Q: The target is the Peptidase M15C domain-containing protein from Candidatus Levybacteria bacterium RBG_16_35_11.

Target sequence: MRLGEKQELFAQLYAEHIIWLHTCGYEVRLGDVFAREGHREGSNHYIKLAGDINLFKNGEYITTTMGHRESGEKWESRHELCRWGGNWDKDDHPGEPGEDDGNHYSLLHNGRM

Starting minibinder sequence: GKVSIRPLIEAFTITVQLLLSRLEEEDDEISKKDREEFKKLAEKTLKKFEEFAKKHENKGLSKKDLEELLKMVSEFISTFKRLKRKADKKKG

In silico complex, binder last:
């Protein structure tokens, strides 16, 4: 799949995911999507393949990667390219060191997430 | 819990902007006419989002309201995909 096709897919899945989250009782605030800086080198935010989602439930901000688990697992299920920052290696141990970016939702592109 | 409309509108605005940016960046074979028609549809869609936001200002959103929003976004995305298929068919 070409980069442009992945960008189109991300736009679709990101919008659908945000609506789904509201149907599950979450409230959403968007983080960076069209970033030009403020992320690590090679970040998929710089190529329109990643977006941050801040979740609230019952008026409370969800501050933990595990609090995002329902959302992250749903995101991973939407497409084989979907990656969630709480489970980068998809080993079912969310929140381990190196997997503590639970608000990060992206598509895989050339080994980058 | 009352669902705020503005973050949803922002999310869908991002979707529209990402798809518009695709028309400007790539070696796409979408015609200039189709690109312009899609830009007009994007403007119309964003206007519908704003009208929807004003209608629900200071109100909660029902599940049906959320489904209506998703439908507007899905129709916009479908139009983009149709234009891409049209361009691919013309190429091949």
């Amino acid at each position: 799949m070409r980069l442009g096709e992945k960008q189109e897919l991300f736009a679709q899945l990101y919008a659908e995911h945000i609506i789904w989250l509201h149907t599950c009782g979450y409230e959403v605030r968007l983080g960076d999507v069209f970033a030009r800086e403020g992320h690590r080198e090679g970040s998929n935010h710089y190529i329109k393949l990643a977006g941050d989602i801040n979740l609230f439930k019952n008026g409370e901000y969800i501050t933990t990667t595990m609090g995002h688990r329902e959302s992250g697992e749903k995101w991973e299920s939407r497409h084989e390219l979907c990656r969630w920052g709480g489970n980068w290696d998809k080993d079912d141990h969310p929140g381990e060191p190196g997997e503590d970016d639970g608000n990060h939702y992206s598509l895989l592109h050339n080994g980058r997430m | 819990g009352k669902v705020s409309i503005r973050p949803l509108i922002e999310a869908f605005t991002i979707t529209v902007q990402l798809l518009l940016s695709r028309l400007e960046e790539e070696d796409d074979e979408i015609s200039k006419k189709d690109r312009e028609e899609f830009k007009k549809l994007a403007e119309k869609t964003l206007k519908k989002f704003e009208e929807f936001a004003k209608k629900h200002e200071n109100k909660g959103l029902s599940k049906k309201d959320l489904e209506e929003l998703l439908k507007m976004v899905s129709e916009f995305i479908s139009t983009f995909k149709r234009l891409k298929r049209k361009a691919d068919k013309k190429k091949g």

A: The structures here are computed, and every effect on binding is a prediction drawn from them, not a measurement.

Q: The first round gives the binder alanine in place of Leu8, which rests on target Ile18 and His22, and phenylalanine in place of Ile14, which touches target Val33. What happens?

A: The design is more likely to bind, by the model, and becomes the parent sequence, the base for further substitutions. Ala8 only grazes the target, while Phe14 spreads over target Leu30, Val33 and Phe34. Binder Ala11 gains target Tyr14 and Ala15, though binder Phe12 loses contact. The ring may cover the hydrophobic patch better while alanine lets the first helix settle, but their effects cannot be separated.

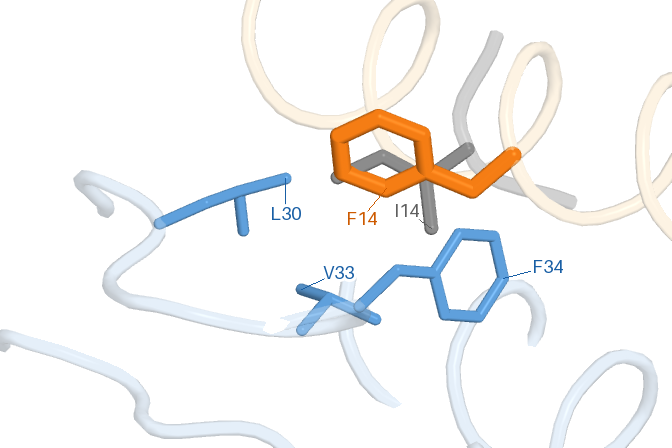
Phenylalanine in place of Ile14 near target Leu30, Val33 and Phe34, with the old side chain gray, the new one orange and target residues blue. In every panel, a dashed line is a polar contact in that particular model; the text follows the consensus of the predictions, so the two can differ.

Q: Binder Ser4 makes a backbone hydrogen bond to target His22, Phe80 lies against target Glu8, and Lys81 hydrogen-bonds to target Gln12. What about asparagine, histidine and threonine in their respective places?

A: That scores far below the parent sequence. The binder shifts, both hydrogen bonds disappear, and Thr81 finds no lasting partner, although His80 still meets target Glu8. Losing anchors at both ends of the interface may explain it.

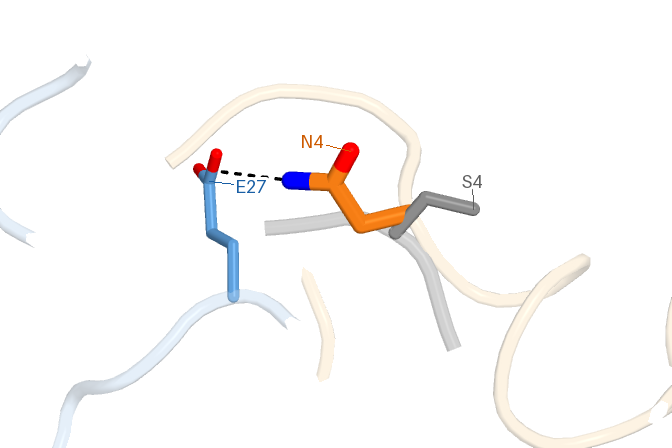
Asparagine in place of Ser4, shown with target Glu27.

Q: And glutamine in place of Glu10, which touches target Leu30, with glutamate in place of Phe80, the neighbor of target Glu8?

A: The pair is predicted to be very harmful. Gln10 keeps its contact, but Glu80 brings a negative charge close to target Glu8. Repulsion is a plausible cause, though the glutamine may contribute.

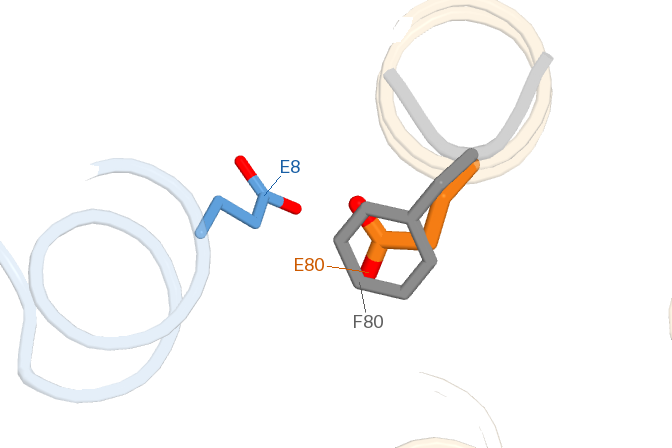
Glutamate in place of Phe80 beside target Glu8, with the old binder laid onto the new pose.

Q: Suppose phenylalanine goes in place of Glu10, beside target Leu30, and glutamine in place of Phe14, which covers target Leu30, Val33 and Phe34?

A: By the model, binding is less likely. Binder Phe10 touches target Leu30, Gln14 keeps only target Val33 and Phe34, and binder Ala11 loses target Ala15 and Ile18. A ring at position 10 apparently cannot make up for a polar side chain on the hydrophobic patch.

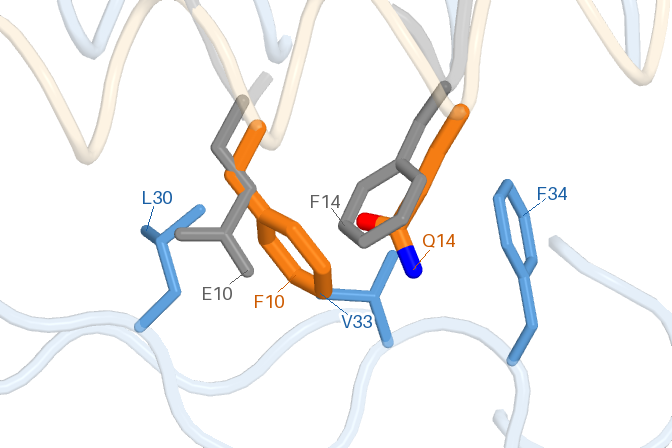
Glutamine in place of Phe14 and phenylalanine in place of Glu10, with target Leu30, Val33 and Phe34.

Q: Next come isoleucine in place of Val3, aspartate in place of Gln17 and valine in place of Leu18. What do the old residues touch, and how does the round go?

A: Val3 skims target His22, Tyr26 and Glu27, Gln17 has no stable contact, and Leu18 meets target Gln7, Ala11 and Lys48. The result scores above the parent sequence and replaces it. Ile3 lies on target Gly25 and Tyr26, Asp17 brushes target Phe34, and Val18 keeps target Gln7 and Ala11. Binder Phe14 gains target Phe10 and Ala11, perhaps because the smaller valine leaves room, and binder Arg22 hydrogen-bonds to the backbone of target Gly4.

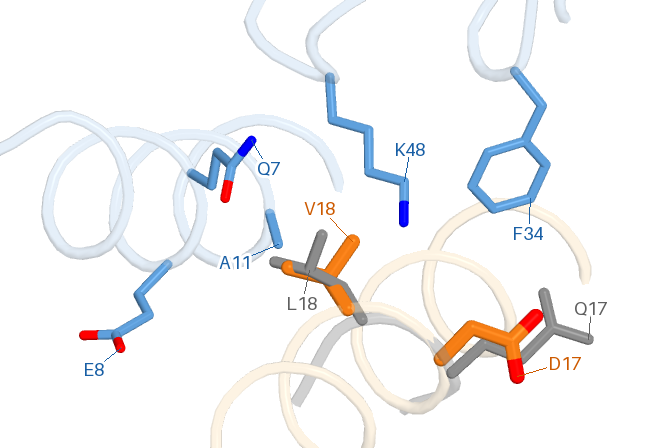
Valine in place of Leu18 and aspartate in place of Gln17, with target Gln7, Glu8, Ala11, Phe34 and Lys48.

Q: In the binder's third helix, Leu66 contacts target Ile19, His22 and Thr23, while Met72 has no regular target partner. How do tyrosine in place of Leu66 and leucine in place of Met72 fare?

A: Together they are predicted to be helpful, and both join the parent sequence. Tyr66 sits against target His22 and Thr23, where a ring with a polar tip may suit the partly polar surface. Leu72 also lacks steady target contact, so any contribution is probably indirect.

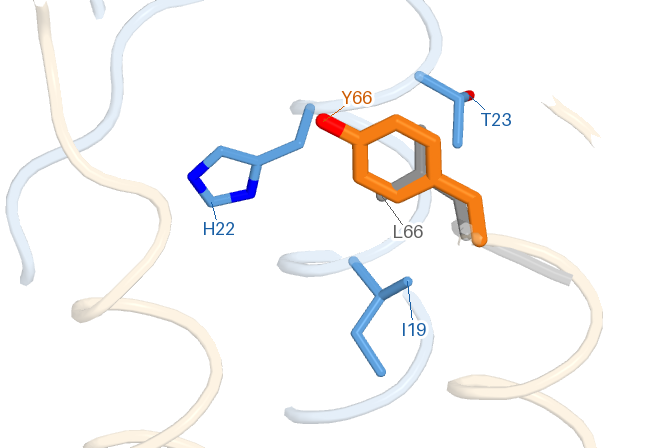
Tyrosine in place of Leu66, with target Ile19, His22 and Thr23.

Q: Binder Ile3 now touches target Glu27, Phe14 reaches target Phe10, Ala11, Val33, Phe34 and Lys48, and Lys84 grazes target Glu8. What of leucine, tyrosine and arginine in their respective places?

A: This version scores below the parent sequence. Leu3 and Arg84 keep the same contacts, but Tyr14 loses target Phe34 and Lys48, and binder Arg22 loses its bond to target Gly4. The added hydroxyl may fit poorly in this largely nonpolar site.

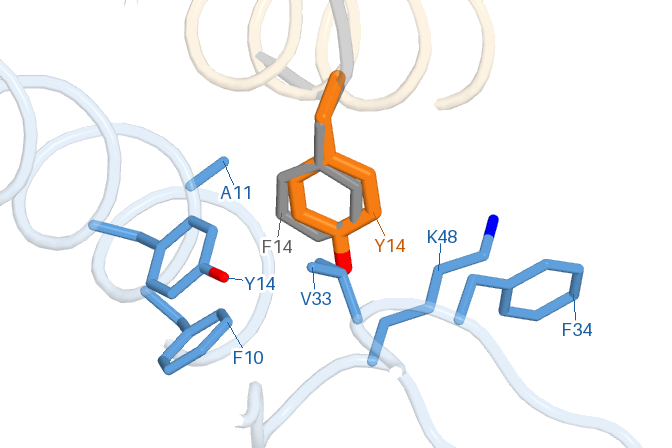
Tyrosine in place of Phe14, among target Phe10, Ala11, Tyr14, Val33, Phe34 and Lys48.

Q: What about threonine in place of Leu70, which lies on target Glu16 and Ile19, plus arginine in place of Ser74, which has no consistent contact?

A: The model makes this design less likely to bind. Arg74 forms a salt bridge with target Glu16, but Thr70 hardly reaches target Ile19. The new charge pair seemingly does not repay the lost hydrophobic packing.

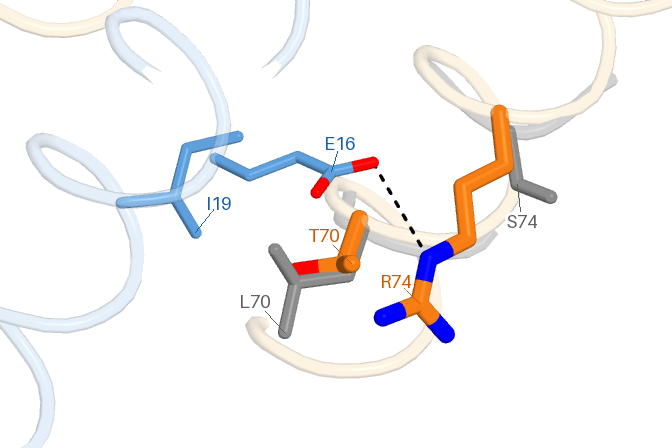
Threonine in place of Leu70 and arginine in place of Ser74, with target Glu16 and Ile19.

Q: Binder Pro7 rests on target Val28 and Leu30, and Glu10 also touches that leucine. What follows from glutamate in place of Pro7 and aspartate in place of Glu10?

A: The combination is predicted to be very harmful. Glu7 contacts target Val28 and Arg29 and hydrogen-bonds to the backbone of target Leu30, which Asp10 scarcely reaches. Binder Ile3 and Ile5 lose target Glu27 and His22. Proline's rigidity may help position the helix start and the loop before it.

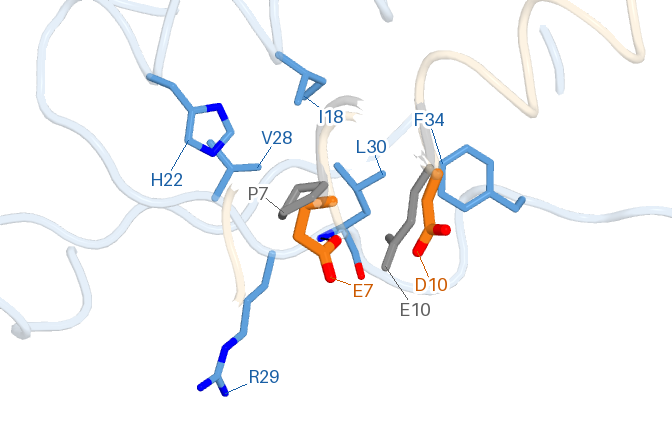
Glutamate in place of Pro7 and aspartate in place of Glu10, with target residues including Val28, Arg29 and Leu30.

Q: How about methionine in place of Ala8, glutamine in place of Tyr66 and methionine in place of Leu69?

A: Beforehand, Ala8 skims target Ile18, Ile19 and His22, Tyr66 covers target His22 and Thr23, and Leu69 meets target Ile19. The trio scores far below the parent sequence. Met8 presses on target Ile19 and His22, Gln66 bonds to the backbone of target Thr23 but leaves the histidine, and Met69 makes only faint contact. Binder Ile5 and Phe49 lose their contacts, suggesting that bulk at position 8 displaces its neighbors.

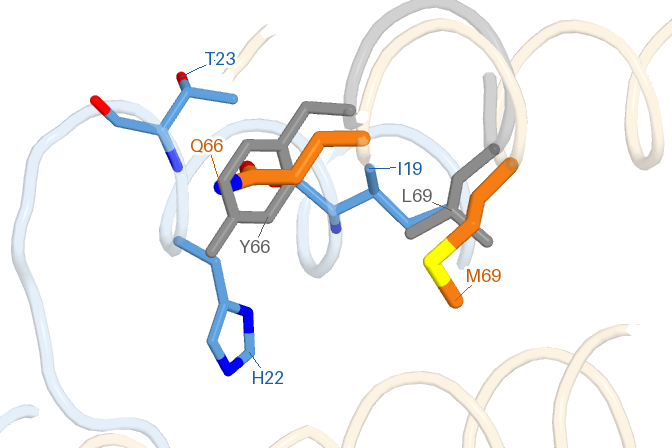
Glutamine in place of Tyr66 and methionine in place of Leu69, with target Ile19, His22 and Thr23.

Q: And valine in place of Pro7, on target Val28 and Leu30, with leucine in place of Lys81, which now just brushes target Gln12?

A: Binding becomes much less likely, by the model. Both new residues keep the old partners, so their own contacts do not explain it. Binder Ile5, Ala11 and Phe14 lose target His22, Tyr14 and Lys48 respectively, which could again reflect a shaping role for proline.

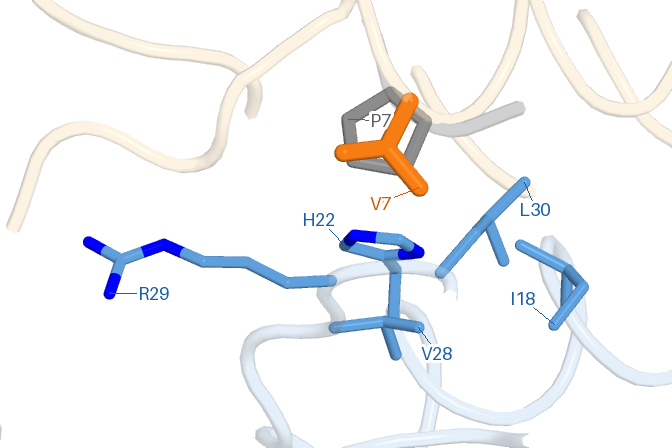
Valine in place of Pro7, with target Ile18, His22, Val28, Arg29 and Leu30.

Q: What if leucine goes in place of Ala8, lightly touching target Ile18, Ile19 and His22, and tryptophan in place of Phe80, against target Glu8?

A: These are predicted to be very harmful together. The binder changes position, with Leu8 landing on target Val28 and binder Pro7 losing it, while Trp80 stays on target Glu8. Either larger side chain could be forcing the move.

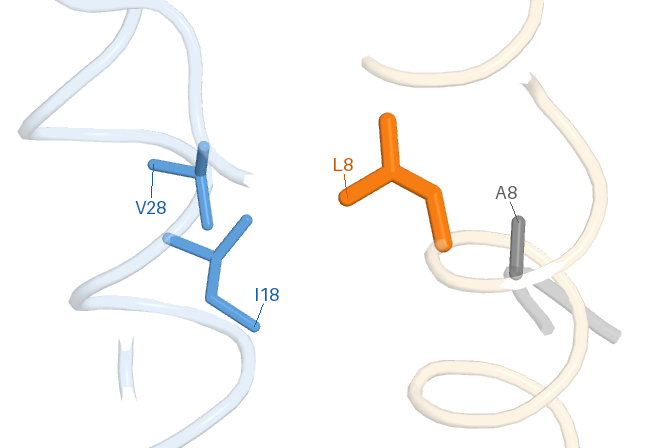
Leucine in place of Ala8 near target Ile18 and Val28, with the old binder laid onto the new pose.

Q: This round has valine in place of Ile3, tyrosine in place of Arg22 and methionine in place of Leu69. What changes?

A: Ile3 touches target Glu27, Leu69 touches target Ile19, and Arg22 has a hydrogen bond to target Gly4 and a salt bridge with target Glu8. The variant scores below the parent sequence. Val3 and Met69 hold their contacts, but Tyr22 merely grazes target Glu8, so the lost polar links are the likeliest cause.

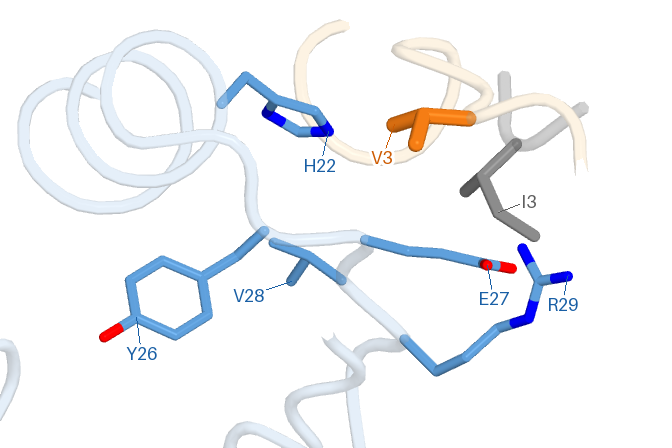
Valine in place of Ile3, with target His22, Tyr26, Glu27, Val28 and Arg29.

Q: Binder Asp17 brushes target Phe34, Val18 meets target Gln7 and Ala11, and Tyr66 meets target His22 and Thr23. What about tryptophan in place of both Asp17 and Val18, with threonine in place of Tyr66?

A: That design is far less likely to bind, by the model. No reliable binding arrangement emerges, so new contacts cannot be assigned. Crowding by the large rings is one possibility, and loss of the tyrosine another.

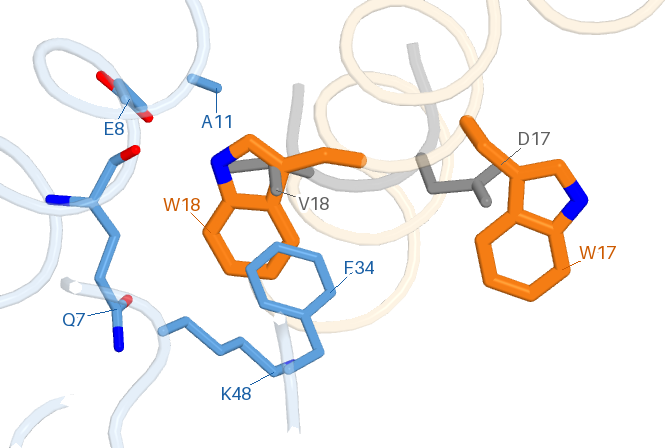
Tryptophan in place of both Val18 and Asp17, with target Gln7, Glu8, Ala11, Phe34 and Lys48.

Q: How does methionine do in place of Leu70, on target Glu16 and Ile19, alongside histidine in place of Lys84, at the edge of target Glu8?

A: The pair is predicted to be harmful. Both keep their contacts, but binder Tyr66 loses target His22 and binder Leu69 loses target Ile19, as other binder residues move in. This reshuffling offers no clear explanation.

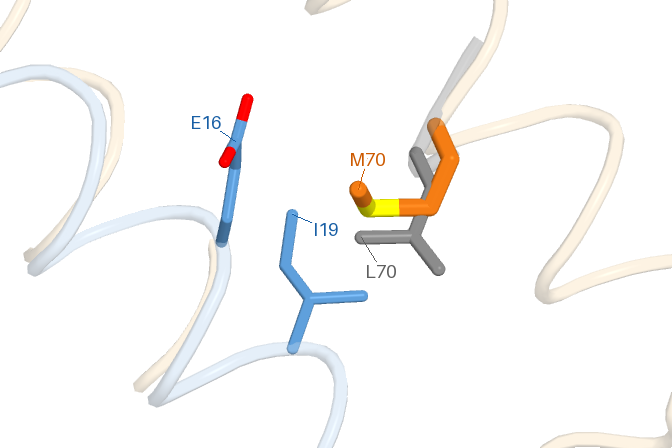
Methionine in place of Leu70, with target Glu16 and Ile19.

Q: And glutamine in place of Glu10, beside target Leu30, with leucine in place of Phe49, which reaches target Ile19 from the second helix?

A: It scores below the parent sequence. Gln10 stays on target Leu30, while Leu49 has no dependable contact. Leucine may be too short to span the gap, though losing the charge at position 10 could also matter.

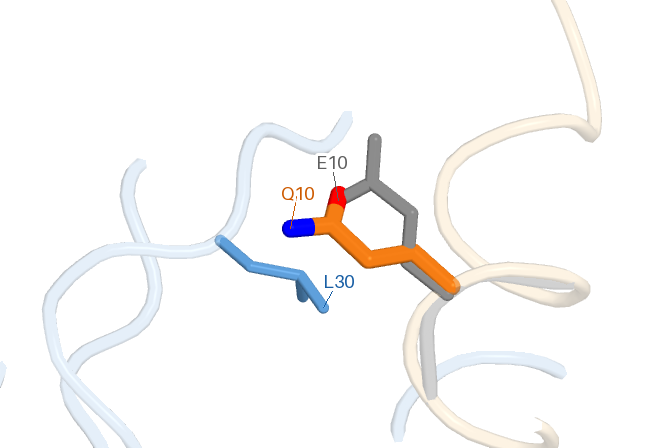
Glutamine in place of Glu10, beside target Leu30.

Q: What about valine in place of both Ile3, on target Glu27, and binder Ala11, against target Tyr14, Ala15 and Ile18?

A: By the model, this is less likely to bind. Val3 adds target His22 and Val11 adds target Leu30, but binder Ile5, Pro7 and Leu69 lose target His22, Leu30 and Ile19 respectively. A branched side chain may be too bulky at position 11, and valine generally suits helices less well than alanine.

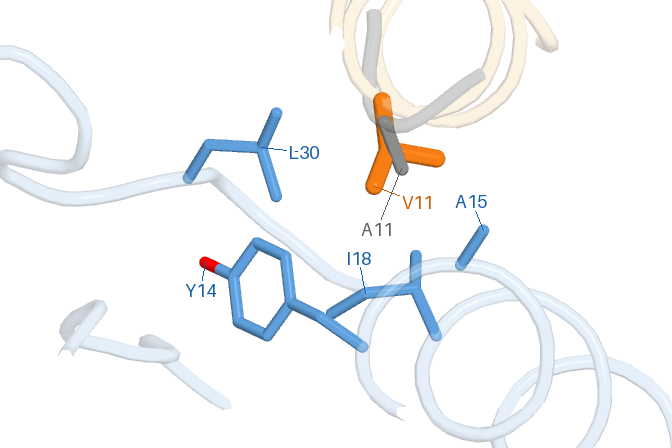
Valine in place of binder Ala11, with target Tyr14, Ala15, Ile18 and Leu30.

Q: Which design comes out best overall?

A: The parent sequence from the sixth round, which scores far above the start and has a confidently predicted interface. It carries Ile3, Ala8, Phe14, Asp17, Val18, Tyr66 and Leu72.

Final sequence: GKISIRPAIEAFTFTVDVLLSRLEEEDDEISKKDREEFKKLAEKTLKKFEEFAKKHENKGLSKKDYEELLKLVSEFISTFKRLKRKADKKKG

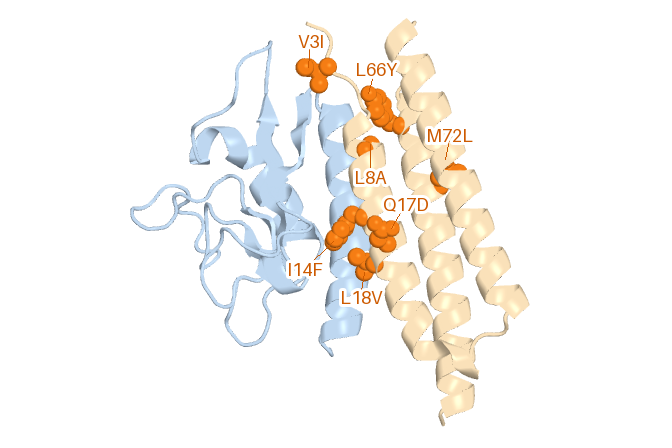
The whole final complex, with the target pale blue, the binder pale orange and side chains that differ from the start as orange spheres.

Q: So what does this target want from a binder?

A: Every round combines substitutions, so single-position preferences are inferences. On the binder's first helix, the predictions favor a nonpolar ring at 14 for the patch around target Phe10, Val33 and Phe34, with small residues at 8, 11 and 18. They favor proline at 7 against target Val28 and Leu30, and arginine at 22 for target Gly4 and Glu8. Binder Thr15, never varied, hydrogen-bonds to the backbone of target Ala11.

On the other helices, they favor hydrophobic Phe49, Leu69 and Leu70 around target Ile19, Tyr66 against target His22 and Thr23, and Phe80 beside target Glu8. They argue against bulk at the small positions, polar groups at 14, negative charge near target Glu8, and giving up close packing for a new hydrogen bond or salt bridge.